# Minibinder variants against a DUF47 domain-containing protein

The binder covered a long, mostly helical surface of its target, a DUF47 domain-containing protein. Leucines, isoleucines, a methionine and a tryptophan gave this surface its nonpolar character, with threonines and charged residues set among them. The starting minibinder met it mainly through helices 1 and 3.

Target sequence: MTKLLIECTQKIIRVLELLPEISKNQDELLSLTSKVSKLESEGDHIFRSELAYLFAQVKDPIELIKWKDLLEDLEDTLDHCEKMADLLRGVVMKYA

Starting binder sequence: SSDLIELVEKVLEGIEFQKNAVKRSLKKLAKDDDDDDDDDDDDEALIEAIKNLPPGVLKDYLEEMAEDYLKLKGLFEKAKDILDALVERES

All structures and binding outcomes described here were computed, not measured. Each variant was made from the current lead, the best design up to that point, beginning with the starting binder.

## 1. D68N and K71E

In binder helix 3, D68 formed a salt bridge with target K3 and a hydrogen bond with T2, while binder K71 lay against target I6, near the like charge of K3. The model predicted essentially unaltered binding, and the changes were not kept.

N68 retained the bond to target T2 but lost K3, and E71 gained a hydrogen bond to target Q10. Losing an attraction may have offset relieving a repulsion.

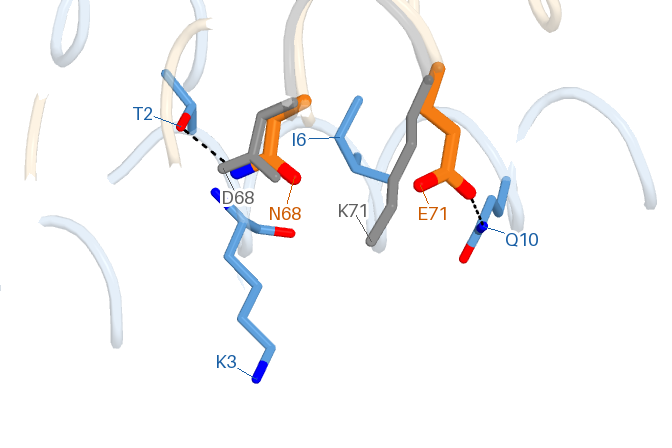
D68N and K71E beside target T2, K3, I6 and Q10, with old side chains in gray, new ones in orange and target residues in blue. In every panel, a dashed line is a polar contact in that particular model; the description keeps to bonds found in a majority of the models.

## 2. Q18F and Y61R

Binder Q18, in helix 1, hydrogen-bonded to target T9 and the backbone of T77, and binder Y61, in helix 3, to target E50. For this variant, binding was expected to be weaker than the current lead's, so it was dropped.

F18 spread across target L5, T77, H80, C81 and M84, and R61 formed a salt bridge with target E50. A phenyl ring cannot replace glutamine's hydrogen bonds, a plausible cost, though the arginine may also have contributed.

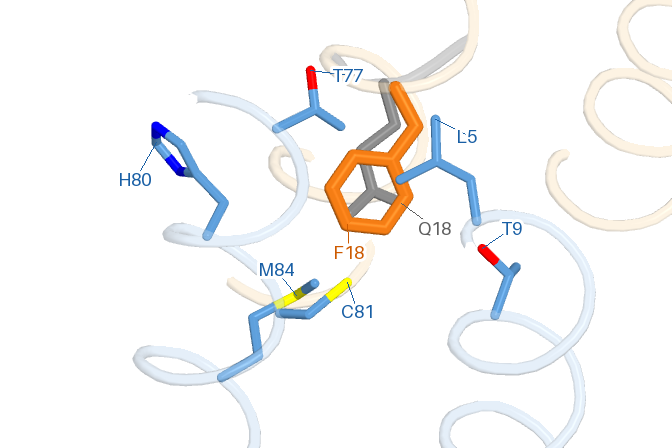
Q18F among target L5, T9, T77, H80, C81 and M84.

## 3. Y61L and D68P

Both changes fell in binder helix 3, where Y61 contacted target E50 and W67, and D68 engaged target T2, K3 and I6. Carrying them, the binder was predicted to bind far worse than the current lead and was discarded.

The model found no reliable placement for it. Proline lacks the backbone NH that a helix needs and may have distorted helix 3, while neither new side chain could form hydrogen bonds.

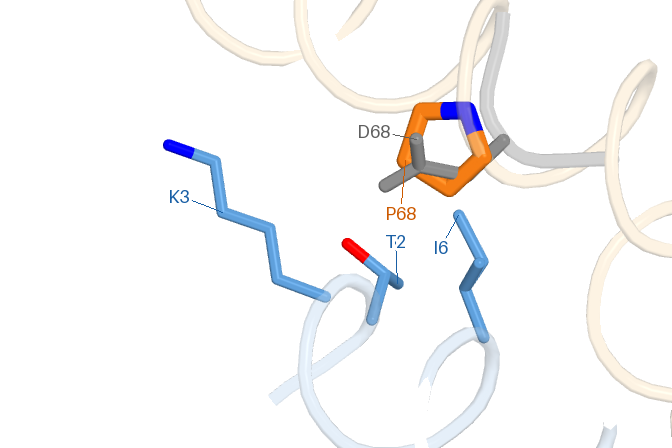
D68P with target T2, K3 and I6.

## 4. V11L, G14L and A79D

In binder helix 1, V11 nestled against target L16, M84 and L88, and G14 grazed M84. In helix 3, A79 brushed target I13 and L16. The binder with all three changes was expected to bind far less avidly than the current lead, which stayed in place.

No dependable complex emerged. The larger leucines may have crowded a close-fitting surface, and aspartate probably put charge beside nonpolar side chains.

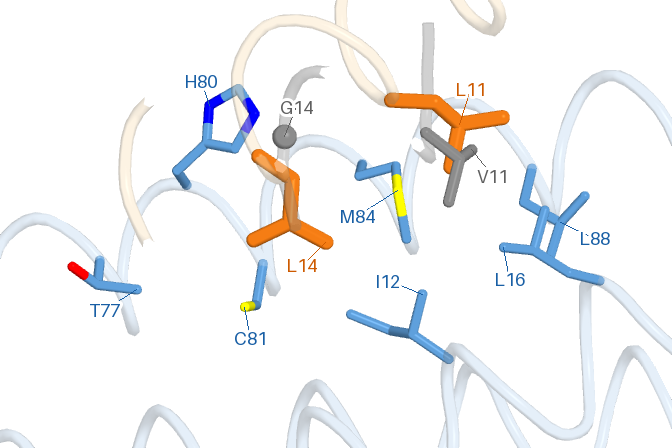
V11L and G14L near target I12, L16, H80, C81, M84 and L88.

## 5. L4I, L29I and D32G

At opposite ends of binder helix 1, L4 touched target L19, and L29 touched target W67 and L70. Binder D32, in a loop, formed a salt bridge with target K66. The model predicted improved binding, and this variant became the current lead.

The isoleucines kept the leucines' partners, with I29 also reaching target K66, while G32 made no lasting contact. Binder M65 newly met target L70. Better nonpolar packing or a freer loop may have outweighed the lost salt bridge, but no single change could be credited.

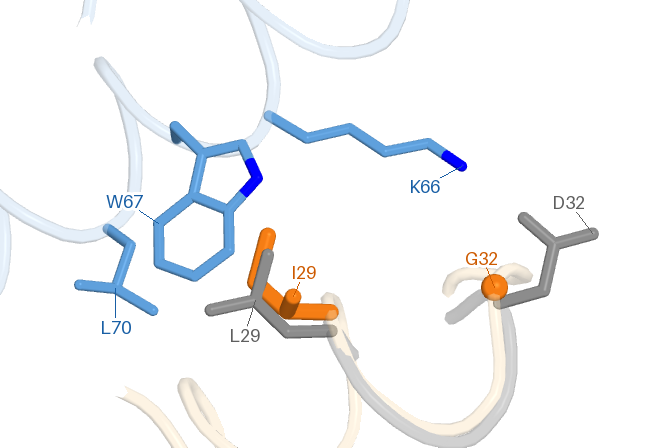
L29I and D32G beside target K66, W67 and L70.

## 6. I15L and L62A

Binder I15, in helix 1, rested on target T9, and binder L62, in helix 3, on target W67. For this variant, binding was expected to be stronger than the current lead's, and both changes were carried forward.

L15 reached target I12 and M84 as well as T9, whereas A62 only skimmed target W67. Elsewhere, binder D3 gained a salt bridge with target K94. Leucine branches farther from the backbone than isoleucine and may have fitted this nonpolar patch better, although the alanine could also have helped.

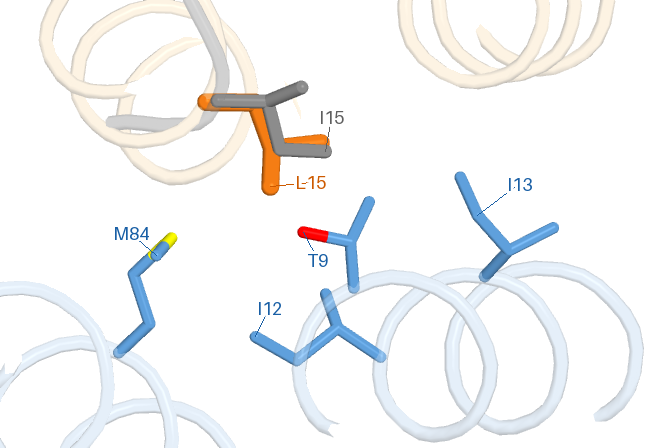
I15L with target T9, I12, I13 and M84.

## 7. F17S and L72Q

F17 in binder helix 1 leaned on target H80, and L72 in helix 3 covered target L5, I6 and T9. Carrying these polar replacements, the binder was predicted to bind worse than the current lead, and neither was kept.

S17 had no stable partner. Q72 hydrogen-bonded to target T9 but gave up L5. The new bond probably did not repay the nonpolar contact lost at both sites.

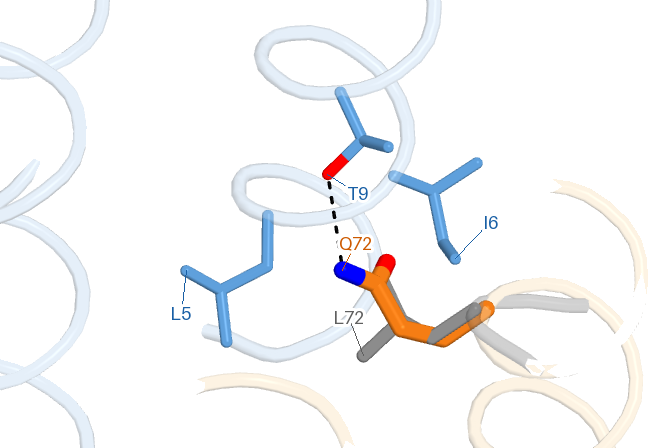
L72Q against target L5, I6 and T9.

## 8. K10L, D68N and R89W

Binder K10 lay along target L87, D68 paired with target K3, and R89, at the end of helix 3, grazed target P20. The binder with these changes was expected to bind less avidly than the current lead and was set aside.

L10 hardly reached target L87, W89 found no steady contact, and N68 again lost the salt bridge. The added hydrophobic groups apparently buried too little surface to compensate.

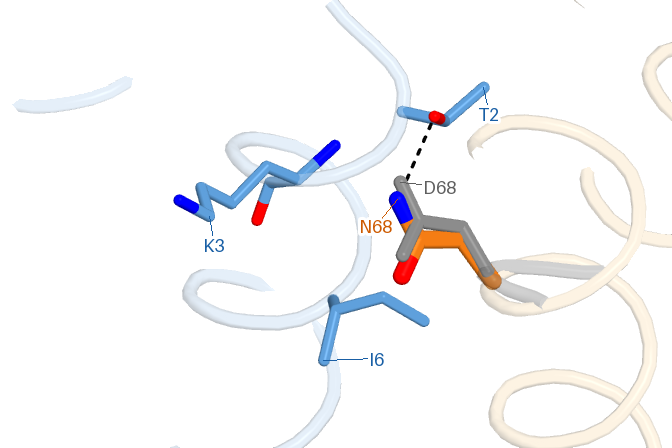
D68N beside target T2, K3 and I6.

## 9. V11T and A79L

Binder V11 sat among target L16, M84 and L88, while binder A79 made only glancing contact with target I13 and L16. The model predicted impaired binding, so the current lead stood.

T11 kept only target M84, and L79 pressed against target I12, I13 and L16. The binder shifted, losing its salt bridge to target K94. A hydroxyl in a nonpolar patch, extra bulk at position 79, or both could have displaced it.

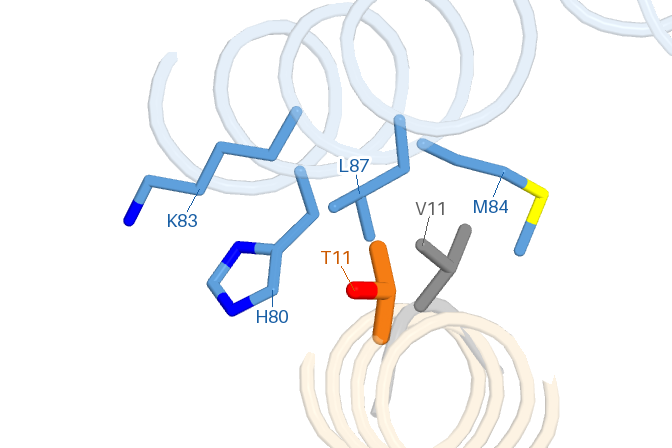
V11T with target H80, K83, M84 and L87, the old binder superimposed on the new pose.

## 10. L75K and L83I

In binder helix 3, L75 touched target T9 and Q10, while L83 had no consistent target contact. For this variant, binding was expected to be stronger than the current lead's, and it took over as lead.

K75 lay across target I6, T9 and Q10 and hydrogen-bonded to Q10. I83 met target L16, and binder L86 gained target L16 and P20. Lysine's long aliphatic stem and polar tip seemed to suit this mixed surface, though closer packing at the helix end may have mattered as much.

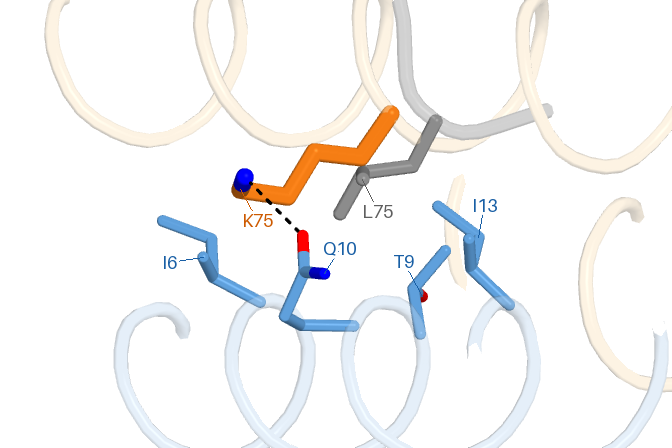
L75K beside target I6, T9, Q10 and I13.

## 11. D3E and L15I

In binder helix 1, D3 formed a salt bridge with target K94 and a hydrogen bond with Y95, while L15 contacted target T9, I12 and M84. Carrying both changes, the binder was predicted to bind far worse than the current lead and was rejected.

E3 kept the salt bridge but not the bond to target Y95, and I15 lost target I12. This fitted a preference for leucine at position 15, although such modest contact changes did not fully explain so large a drop.

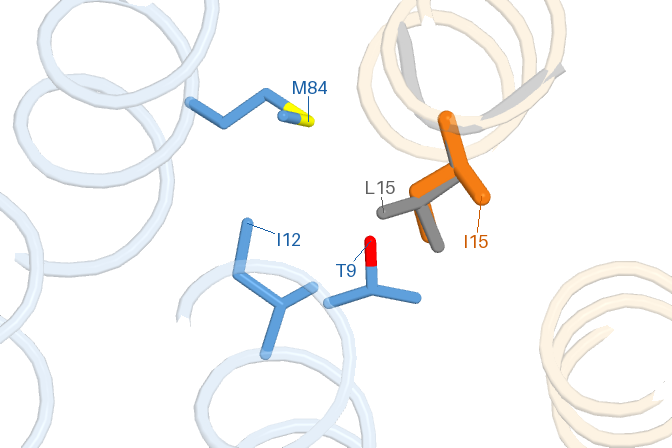
L15I with target T9, I12 and M84.

## 12. V8I, V11A and K19L

Along binder helix 1, V8 touched target L16, V11 touched target M84 and L88, and K19 had no regular partner. The binder with these changes was expected to bind less avidly than the current lead, and none was retained.

I8 contacted target L87 and L88 instead, A11 kept only target M84, and L19 just brushed target T77. Binder L7 lost target L88 and V91, suggesting that the altered side-chain sizes had reseated the helix less favorably.

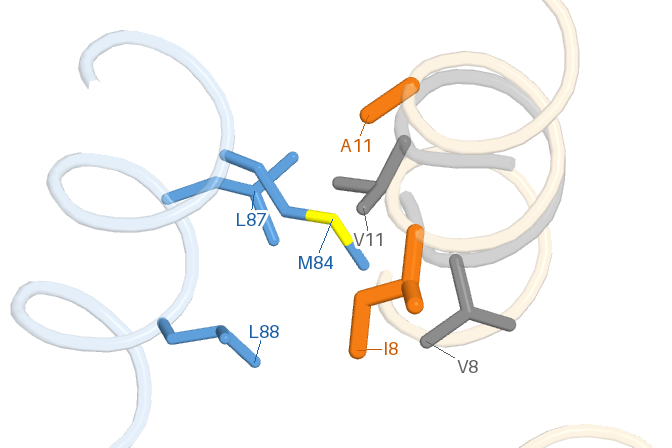
V8I and V11A with target M84, L87 and L88, the old binder overlaid on the new pose.

## 13. A62L and K75L

These changes restored two starting residues in binder helix 3. A62 had skimmed target W67, and K75 had hydrogen-bonded to target Q10. The model predicted impaired binding, so A62 and K75 stayed.

L62 regained target W67 and L75 added target I13, but the bond to Q10 disappeared, as did a salt bridge between binder K28 and target D73. The polar interactions may have been worth more than the added hydrophobic contact.

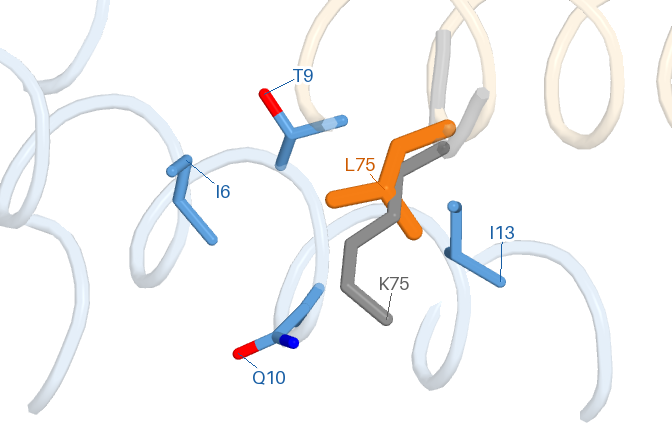
K75L beside target I6, T9, Q10 and I13.

## 14. Q18A and L72V

Binder Q18 fitted against target L5, T77 and H80 and hydrogen-bonded to the T77 backbone. Binder L72 covered target L5 and I6. For this variant, binding was expected to be far weaker than the current lead's, and it was dropped.

The binder could not be placed with confidence. Shortening a side chain on each contacting helix probably hollowed out the interface around target L5, besides removing the hydrogen bond.

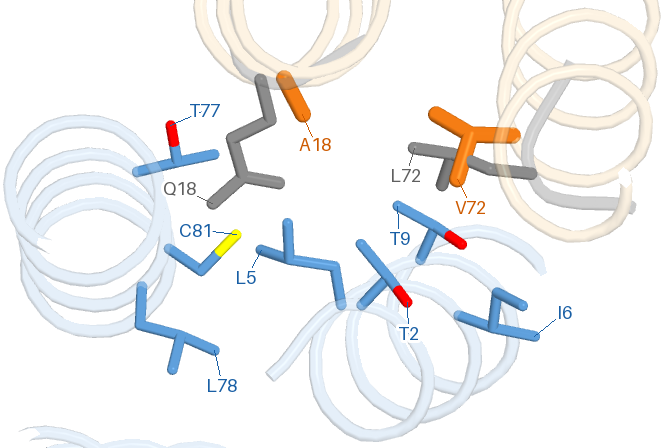
Q18A and L72V among target T2, L5, I6, T9, T77, L78 and C81.

## 15. A21V and L58I

A21 in binder helix 1 lightly touched target L74 and T77, and L58 in binder helix 3 lay against target V58, E63 and W67. Carrying these β-branched replacements, the binder was predicted to bind worse than the current lead, which was kept.

V21 contacted target D73 and T77, while I58 lost target E63. Binder V22 and K28 also lost target L74 and L70, respectively, so the valine may have propped its neighbors away from the surface.

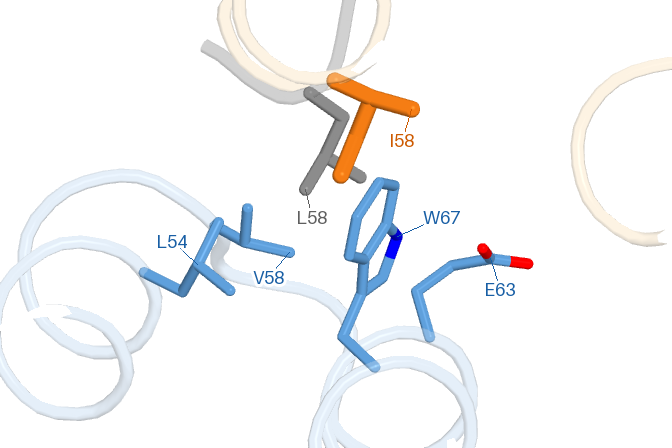
Binder L58I with target L54, V58, E63 and W67.

## 16. V11A, L15I and K75L

Binder V11 contacted target M84 and L88, L15 spanned target T9, I12 and M84, and K75 bonded to target Q10. The binder with these changes was expected to bind less avidly than the current lead and was not adopted.

A11 made only faint contacts, I15 lost target M84, and L75 could not form the hydrogen bond. Each loss was a plausible cost. The drop was smaller than in variant 11, which shared L15I, hinting that the accompanying changes mattered.

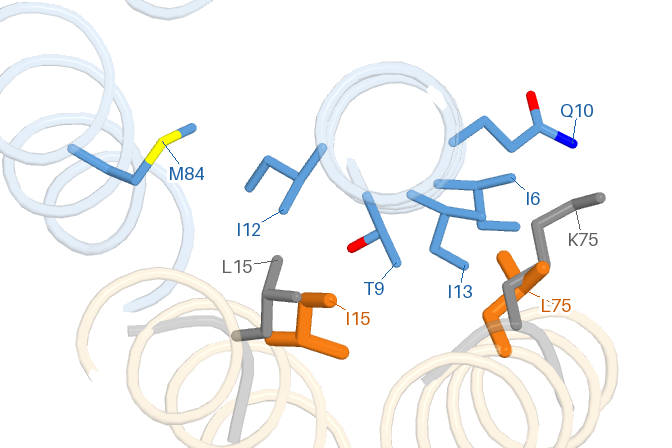
K75L and L15I with target I6, T9, Q10, I12, I13 and M84.

## 17. L7F and Q18A

In binder helix 1, L7 sat against target L87, L88 and V91, and Q18 bonded to the backbone of target T77. The model predicted severely impaired binding, leaving the current lead unchanged.

F7 reached target V15 and L19 at the expense of V91, and A18 scarcely met target L5 and T77. Every variant that replaced Q18 had fared worse, which pointed to its length and hydrogen bonding as important, although it was never changed alone.

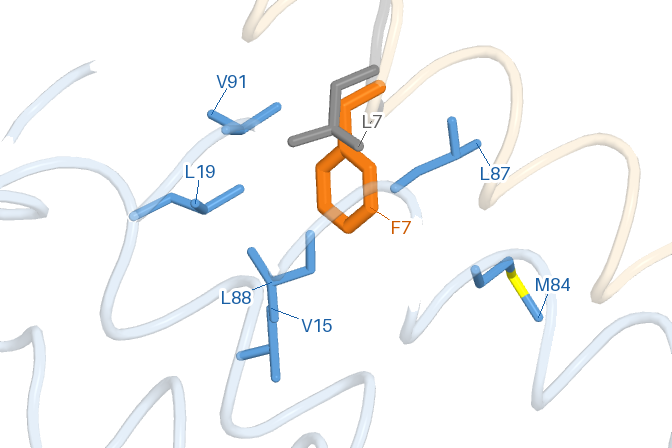
L7F among target V15, L19, M84, L87, L88 and V91.

## 18. V57D and K78R

In binder helix 3, V57 rested on target Y53 and Q57, and K78 on target I13. For this variant, binding was expected to be weaker than the current lead's, so neither change was kept.

R78 added a salt bridge with target E17, but D57 left valine's partners and only grazed target W67. Binder Q18 also lost its bond to the target backbone. A carboxylate was probably a poor match for the aromatic surface that valine had covered.

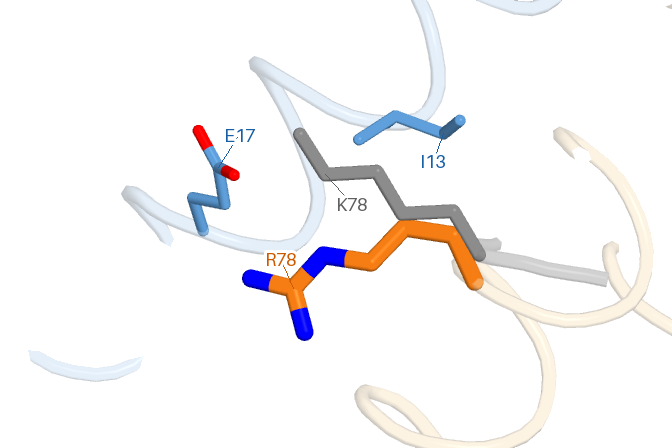
K78R beside target I13 and E17.

## 19. V8I, L58E and F76L

Binder V8 touched target L16, binder L58 contacted target V58, E63 and W67, and binder F76 brushed target T9. Carrying these changes, the binder was predicted to bind far worse than the current lead and was discarded.

E58 sat near the like charge of target E63, I8 only skimmed target L19, and L76 had no lasting target contact. Repulsion was a likely cause, perhaps compounded by lost nonpolar packing.

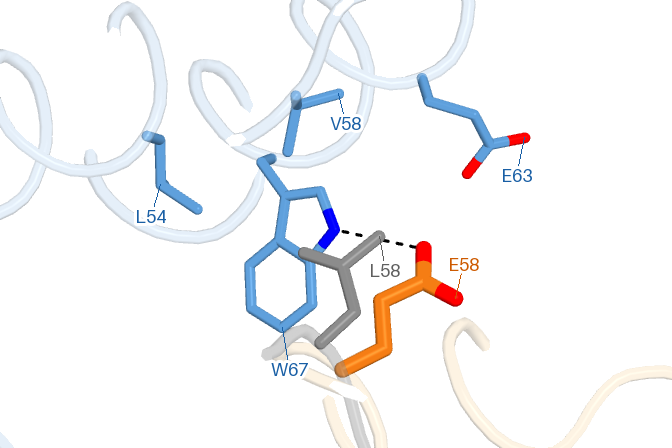
Binder L58E with target L54, V58, E63 and W67.

## The final design

Variant 10 was the best overall, carrying L4I, I15L, L29I, D32G, L62A, L75K and L83I. It was predicted to bind far better than the starting binder, and its interface was modelled with confidence.

Final binder sequence: SSDIIELVEKVLEGLEFQKNAVKRSLKKIAKGDDDDDDDDDDDEALIEAIKNLPPGVLKDYAEEMAEDYLKLKGKFEKAKDIIDALVERES

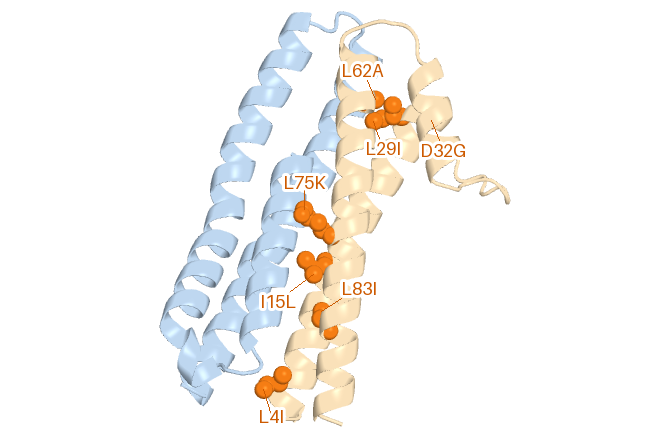
The whole final complex, with the target in pale blue, the binder in pale orange and side chains that differ from the start as orange spheres.

## What this target wants from a binder

Because changes always came in groups, preferences at single positions remained inferences. On binder helix 1, the predictions favored closely sized aliphatic residues: L7, V8, V11 and L15 against the patch formed by target I12, L16, M84, L87, L88 and V91. They also favored F17 beside target H80, Q18 bonding to the target T77 backbone, and D3 facing target K94 and Y95.

Around target Y53, W67 and L70, they favored nonpolar or aromatic side chains, supplied by binder I29, V57, L58 and Y61, with alanine sufficient at position 62. Farther along helix 3, the preferred design set D68 against target K3, L72 over target L5 and I6, K75 within bonding reach of target Q10, and I82, I83 and L86 on target L16.

The predictions went against variants that put proline in helix 3, placed acids at binder positions 57, 58 or 79, added bulk at 14, 21 or 79, or replaced V11, Q18 or L72. Overall, they favored preserving the close fit of both helices over gaining a local contact at its expense.